Interviewer: What is the target?

Designer: It is a glutathione peroxidase from Flavobacteriales, possibly just one domain of it. The binder is a 79-residue minibinder. Every structure and change in binding discussed here is a model's prediction rather than a measurement.

Interviewer: These are the starting sequences.

Target: MNQSPQVLVIIQNPLKSELPTQSFYEIEINDINGDKIDLYNFRGKHILVVNVATQCGLRKQYHALQKLHMNHLKNLQVIGVPCNQFLNQEPGTNQEISDVCKDKYDISFLLTEKINVKGREMHPMYKWLTDKEINGRLTSEVIWNFQKYLLGQNGSLIDYFYPLTSPNSKKILQYIE

Starting binder: MWYDRIEDPRLRSLARKLYEDADRDPELAAEIDEFVENSSDEEVAALILYFGYGLGQEDEPSDGQEALFVRLIRLYRAR

Here is the predicted structure of the unmutated complex.
């Protein structure tokens, strides 16, 4: 067997998307109350995953996320992911975070347990979202609070958006409307 | 303006420039680099927090504002 075809395929396809090595829907994660989230329930919907922090200067985006959630209940799942890794802007317990989100921002979209979204102890969800070798599409790094990852109706990664991109930006809405 | 409430004059001046002049002053990237090189971790973190708060009041921050914010964060994290 000639090894040249394998080398040529690698060279010819360095930037093409490949299939994920792991399904996004198989990732294990709990909601903010400690109950297991069955990500398979979101098949057929787009999914917007956003790392969040209640004390961040970008916290007005909770209102924008809630608006996006309510306007697209049938075709979009918003998943807020509490994270304390960006200047300690989410120091509270999961219960305290849940209370603030409900009481101050009237949030009704899904919130996960607080996790790490960067570094060596990064949760498997974010290992999937940030590593092309796992998600088959894009390598990235979460740079700050409110970075967004958009998944398609089959659980494939479509794109990610920097913290300052509004959840209701046309950059995101073009995929889900 | 939110930056007028910053007590440290150096931080206030830079925060104002980053917010107001992001799309028209090509030297601001170098000013960020110099600021980070000559400032403590606490001072850089404070500027990130002030600038992030100010940008969070905008519905659509400019591309220049975003680029400067990302630059500041990346330099801070590299320390």
């Amino acid at each position: 067997m000639n090894q040249s075809p394998q080398v040529l395929v690698i060279i010819q396809n360095p930037l093409k998307s490949e299939l994920p090595t792991q399904s996004f829907y198989e990732i294990e994660i709990n909601d903010i109350n400690g109950d297991k989230i069955d990500l398979y329930n979101f098949r057929g919907k787009h999914i917007l995953v956003v790392n969040v922090a209640t004390q961040c200067g970008l916290r007005k985006q909770y209102h924008a996320l809630q608006k996006l959630h309510m306007n697209h209940l049938k075709n979009l799942q918003v998943i807020g992911v509490p994270c304390n890794q960006f200047l300690n802007q989410e120091p509270g317990t999961n219960q305290e975070i849940s209370d603030v989100c409900k009481d101050k921002y009237d949030i009704s979209f899904l919130l996960t347990e607080k996790i790490n979204v960067k570094g060596r102890e990064m949760h498997p969800m974010y290992k999937w979202l940030t590593d092309k070798e796992i998600n088959g599409r894009l390598t990235s790094e979460v740079i700050w609070n409110f970075q967004k990852y958009l998944l398609g109706q089959n659980g494939s990664l479509i794109d990610y958006f920097y913290p300052l991109t509004s959840p209701n930006s046309k950059k995101i809405l073009q995929y889900i409307e | 303006m939110w930056y007028d409430r910053i007590e440290d004059p150096r931080l206030r001046s830079l925060a104002r420039k980053l917010y107001e002049d992001a799309d028209r002053d090509p030297e601001l990237a170098a000013e960020i680099d110099e600021f980070v090189e000559n400032s403590s971790d606490e001072e850089v973190a404070a500027l990130i927090l002030y600038f992030g708060y100010g940008l969070g009041q905008e519905d659509e921050p400019s591309d220049g504002q975003e680029a400067l914010f990302v630059r500041l964060i990346r330099l801070y994290r590299a320390r």

Where is the site?

Designer: It lies mostly on target loops, around G57, L87, I143, W144, Y162 and L164. The binder's third and fourth helices supply most of the contacts.

Interviewer: The first trial swaps binder G56->Q, P61->W and I73->P. What do the original residues touch?

Designer: G56 grazes target G57, L58 and K60, P61 rests on target L164, and I73 on target W144. The variant is far inferior by the score, and the model cannot place it reliably. Proline may disrupt the fourth helix, though any of the swaps could contribute.

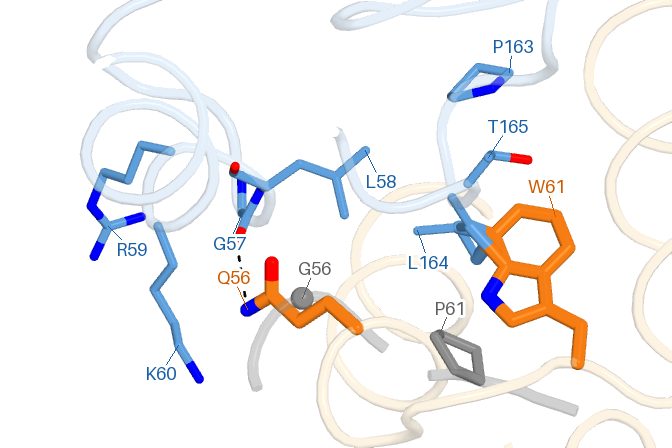
G56->Q and P61->W near target G57, L58, K60 and L164, with old side chains gray, new ones orange and target residues blue. In every panel, a dashed line is a polar contact in that particular model; the discussion ignores those that don't recur across predictions.

Interviewer: What about L55->I, F69->P and Y76->L?

Designer: L55 lies against target L164, F69 against target W144 and L164, and Y76 against target L87. These swaps are expected to hurt badly, and no dependable complex emerges. Trading an aromatic ring for a helix-breaking proline is a plausible cause, but it is not isolated.

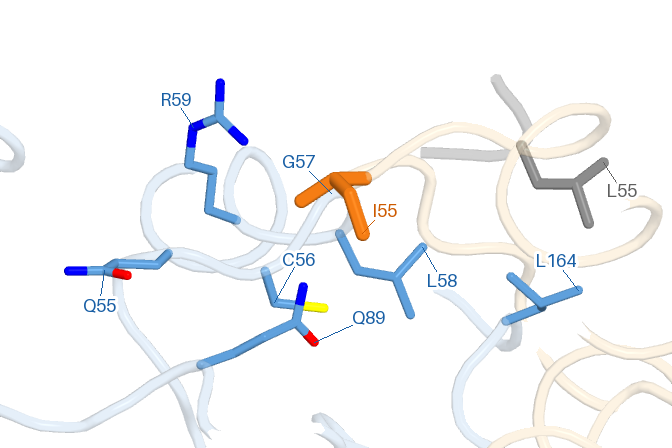
L55->I, laid onto the earlier design's pose, near target L58 and L164.

Interviewer: And I48->Y with R77->V?

Designer: I48 contacts target L87 and W144. R77 forms a salt bridge with target E141, hydrogen-bonds to the target backbone at V142 and I143, and lies against target K118 despite their like charges. The variant is expected to be a much weaker binder, with its position uncertain. Valine cannot supply arginine's polar bonds, and tyrosine may be too bulky.

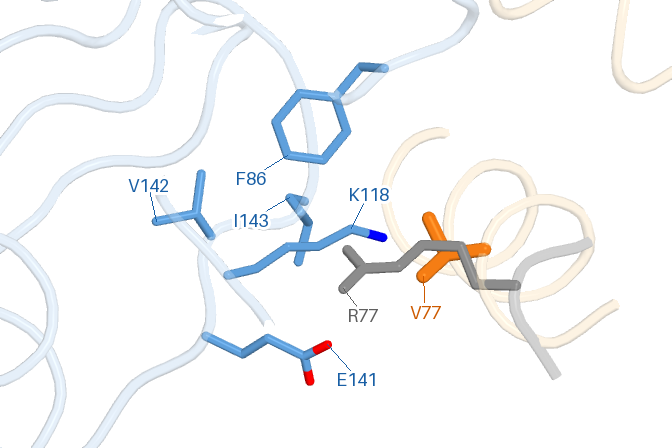
R77->V near target K118, E141, V142 and I143.

Interviewer: How do G52->E and Y53->E fare?

Designer: G52 only brushes target G57 and L58, while Y53 leans on target G57. The pair is superior by the score and gives us a new parent sequence. E52 fits against target C56, G57 and L58, hydrogen-bonding to the G57 backbone and to target Q89 and W144. E53 forms a salt bridge with target R59. The likely gain comes from acidic groups meeting hydrogen-bond donors and a positive charge, though the swaps' shares are unknown.

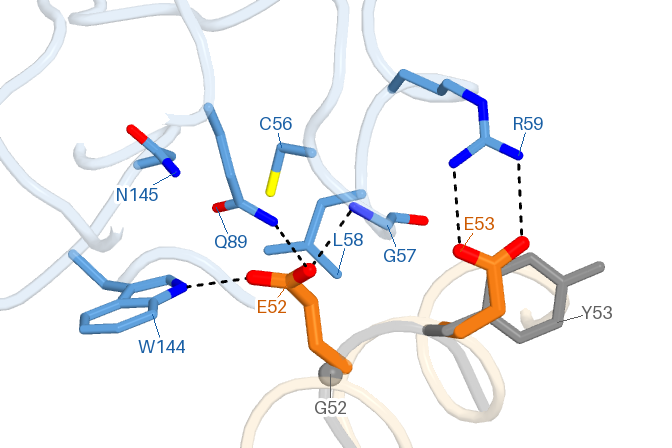
G52->E and Y53->E beside target C56, G57, L58, R59, Q89 and W144.

Interviewer: What happens with E52->L and P61->L?

Designer: E52 holds those hydrogen bonds, and P61 touches target L164. A large loss of binding is expected. L52 reaches target L58, W144 and L164 but cannot hydrogen-bond through its side chain, while L61 still meets L164. Other contacts shift, with binder F69 leaving target W144 and binder Y76 reaching it. Hydrophobic contact seems a poor replacement for the glutamate's bonds, although the loop swap may also matter.

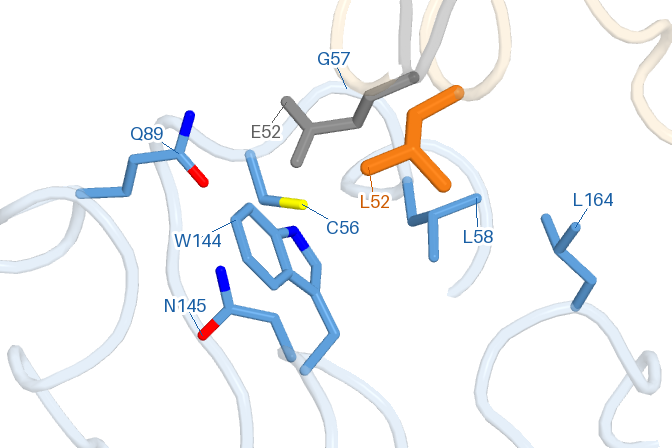
E52->L among target G57, L58, Q89, W144 and L164.

Interviewer: Take E34->R, I48->L and E58->L.

Designer: In the parent sequence, I48 touches target W144, while binder E34 and E58 have no lasting contact. This variant is expected to be a stronger binder and becomes the parent sequence. L48 still meets W144, the other new residues stay clear of the target, and binder A45 loses its hold on target L87. The contacts do not explain the gain, though leucine generally suits a helix better than isoleucine.

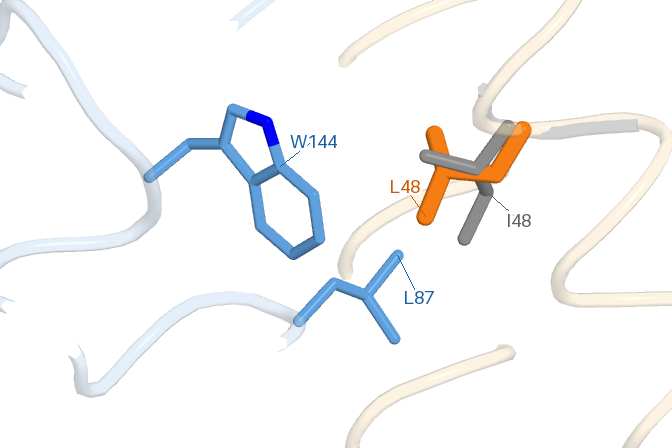
I48->L near target L87 and W144.

Interviewer: What of E52->Q, Q57->L and R74->K?

Designer: Besides the E52 network, these positions provide a backbone hydrogen bond between binder Q57 and target K60, and a hydrogen bond from R74 to target Y162. By the score, the variant is far inferior. Q52 keeps the bond to target W144 but loses those to target G57 and Q89. L57 and K74 make only glancing contact. The combined loss of hydrogen bonds probably accounts for it.

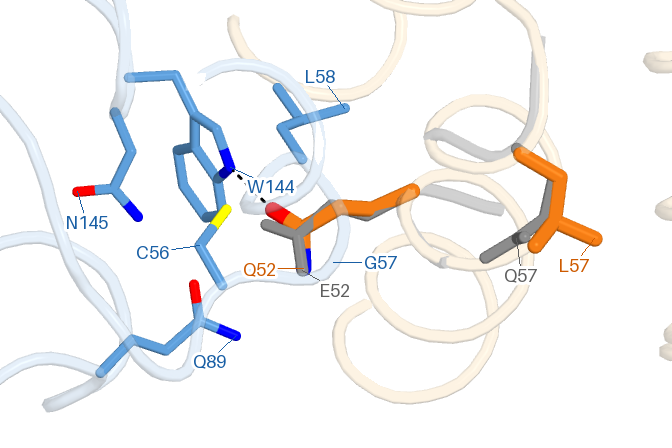
E52->Q and Q57->L, with target G57, L58, Q89 and W144.

Interviewer: Suppose the swaps are E43->K and V70->I.

Designer: E43 does not consistently touch the target, and V70 nestles against target I143 and Y162. The pair is expected to hurt greatly, leaving no trustworthy binding position. The extra bulk or the charge reversal could be responsible, and this trial cannot separate them.

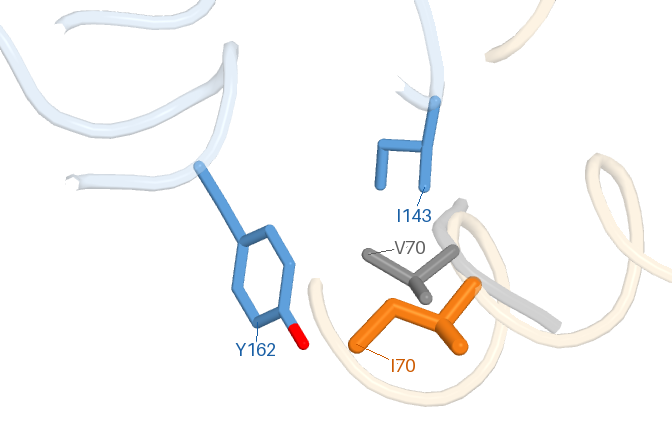
V70->I beside target I143 and Y162.

Interviewer: And V70->I with S13->E?

Designer: S13 is away from the interface, and V70 has the same partners as before. This is about level by the score, so the parent sequence stays. I70 retains target I143 and Y162, and E13 gains no partner. Isoleucine therefore seems tolerated, which casts suspicion on E43->K in the previous trial, though contacts do not show why.

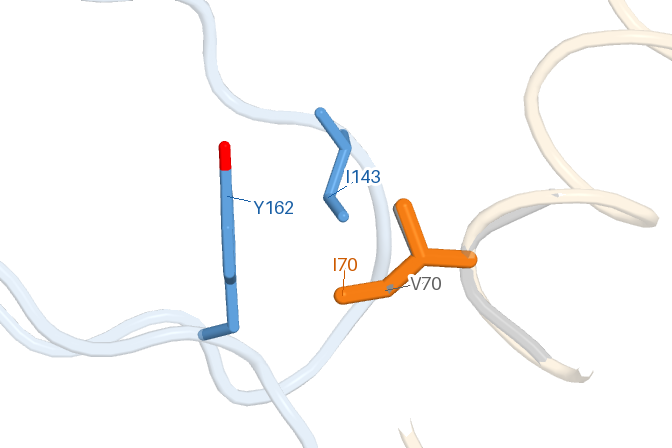
V70->I with target I143 and Y162.

Interviewer: What do D25->P and R79->K do?

Designer: Both are binder loop positions without regular target contact. The result is expected to be a weaker binder. The new residues also stay off the target, while binder D63 gains a salt bridge with target K171 and binder E66 reaches target Y162 and T165. Those additions do not explain the decline, which might arise within the binder's fold.

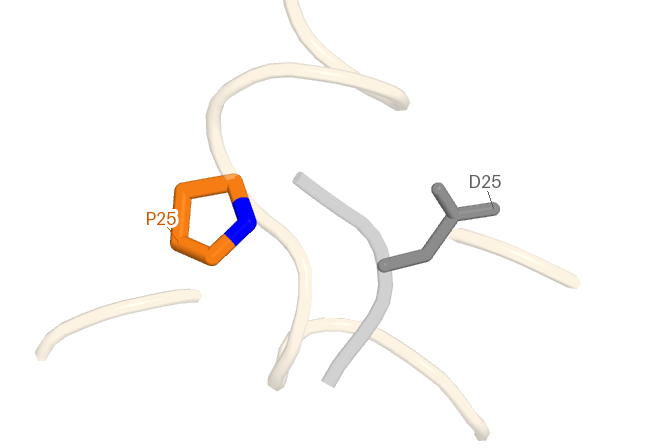
D25->P, with the old binder laid onto the new pose and no target residue close enough to draw.

Interviewer: How about R5->G and L28->K?

Designer: Neither original residue engages the target. The swaps are expected to make little difference and are not kept. The replacements make no contact either, although binder D63 and E66 gain salt bridges with target K171, and E66 bonds to target T165. Extra contacts there evidently need not improve the prediction.

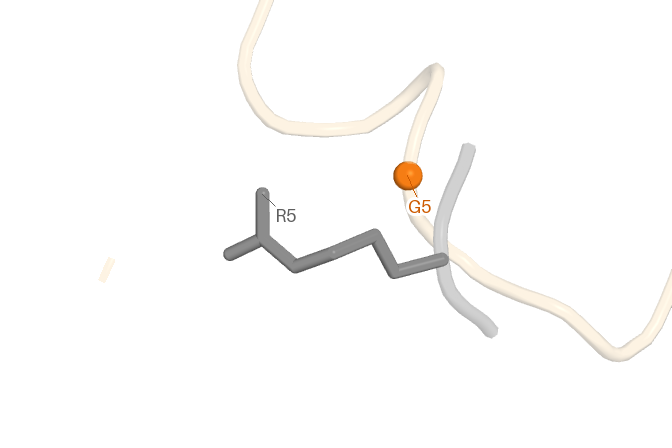
R5->G, with no target residue near enough to draw.

Interviewer: Consider E52->F, E53->A and E66->D.

Designer: E52 bonds to target G57, Q89 and W144, E53 pairs with target R59, and E66 lies along target L164. Much weaker binding is expected. F52 touches target G57, L58 and W144 without the hydrogen bonds, A53 loses the salt bridge, and the shorter D66 only skims target Y162 and L164. Binder F69 also leaves target W144. A ring apparently cannot make up for all these losses.

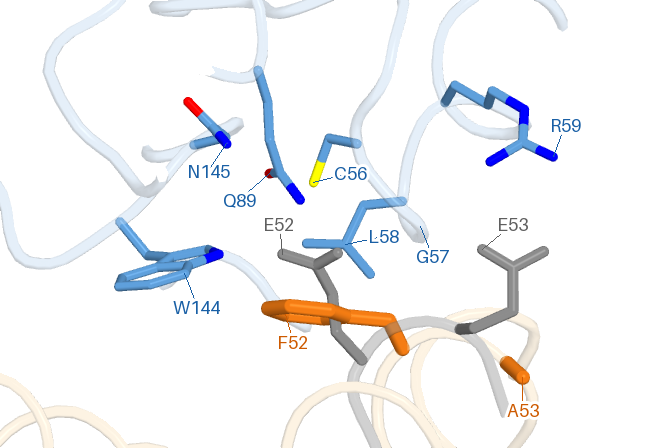
E52->F and E53->A near target G57, L58, R59, Q89 and W144.

Interviewer: What about E53->Q, D59->Q and E66->V?

Designer: E53 and D59 form salt bridges with target R59 and K60 respectively, and E66 contacts target L164. The score puts this variant far below the parent sequence. Both salt bridges vanish, with Q53 just brushing target G57 and Q59 target S166. V66 still meets L164. Removing negative charge opposite a basic patch is the likeliest explanation, though valine may contribute.

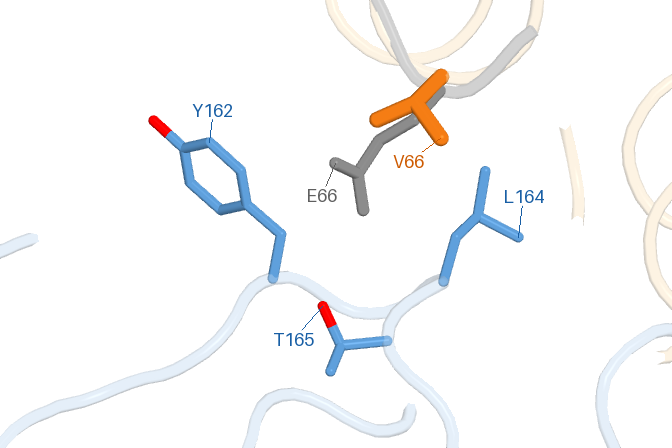
E66->V near target Y162, L164 and T165.

Interviewer: And E52->A, E66->L and R77->E?

Designer: E52 has its hydrogen-bond network, E66 touches target L164, and R77 grips target E141, V142 and I143. These swaps are expected to hurt severely. A52 touches only target W144, while L66 meets target Y162 and L164. E77 forms a salt bridge with target K118 but sits near the like-charged E141 and loses the backbone bonds. Binder R74 also releases target Y162. The new contacts probably cannot offset losing both polar anchors.

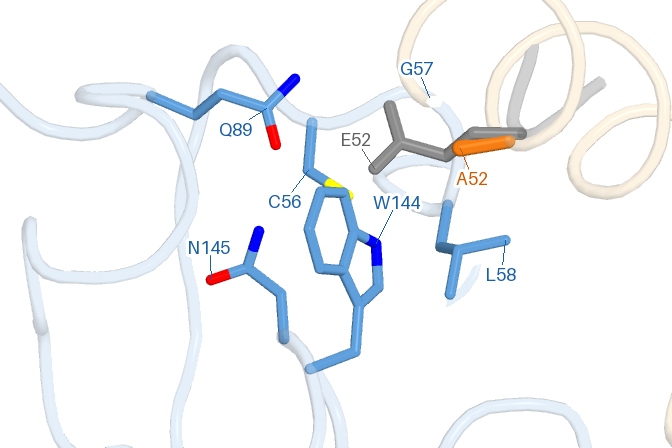
E52->A near target G57, L58, Q89 and W144.

Interviewer: How do E52->R, E53->K and Q65->E compare?

Designer: E52 bonds to target G57, Q89 and W144, E53 pairs with target R59, and Q65 grazes target L164. The variant is far inferior by the score, and its placement is unresolved. Positive side chains would plausibly repel target R59 and match the nearby hydrogen-bond donors poorly.

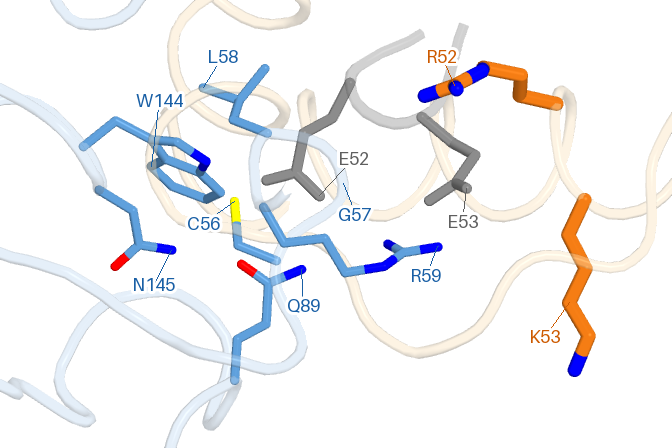
E52->R and E53->K, laid onto the earlier design's pose, near target G57, R59, Q89 and W144.

Interviewer: What happens with A45->W, L48->I and E66->M?

Designer: A45 lightly touches target L87, L48 meets target W144, and E66 meets target L164. This is expected to be a far weaker binder. W45 now presses against L87, and I48 and M66 keep the old partners, so the contacts offer no clear explanation. Tryptophan's bulk or the lost charge might matter.

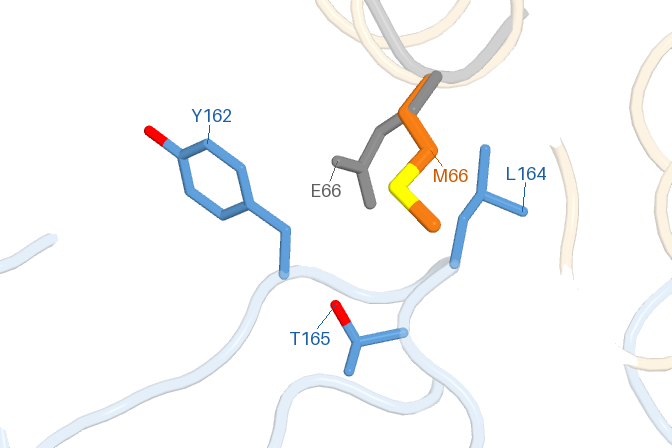
E66->M beside target Y162, L164 and T165.

Interviewer: Which design is best overall?

Designer: The one carrying G52->E and Y53->E together with E34->R, I48->L and E58->L. It is far superior to the start by the score, and its predicted interface is confident.

Final binder: MWYDRIEDPRLRSLARKLYEDADRDPELAAEIDRFVENSSDEEVAALLLYFEEGLGQLDEPSDGQEALFVRLIRLYRAR

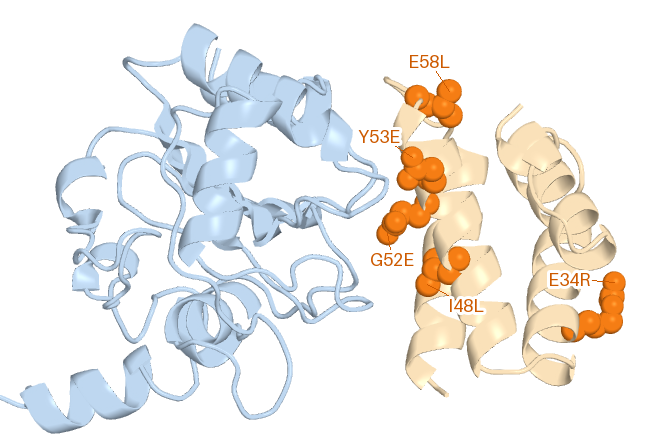
The whole final complex, with the target pale blue, the binder pale orange and side chains that differ from the start as orange spheres.

Interviewer: What does this target want from a binder?

Designer: The predictions favor polar anchors around a hydrophobic center. Binder E52 accepts hydrogen bonds from target G57, Q89 and W144, and every variant replacing it fares far worse, though always alongside other swaps. Acidic residues at binder positions 53 and 59 suit target R59 and K60. Arginine at 74 reaches target Y162, and at 77 it engages target E141 and the adjacent backbone.

In the center, binder L48, F69 and I73 cover target W144, while L49 and Y76 meet target L87. Binder L55, P61, E66 and F69 surround target L164, and valine or isoleucine at 70 fits target I143 and Y162.

The predictions argue against prolines in the fourth helix, neutral or positive replacements for the acidic anchors, and trading hydrogen bonds for hydrophobic bulk. Because the swaps come in groups, these preferences are firmer as patterns than as verdicts on single residues.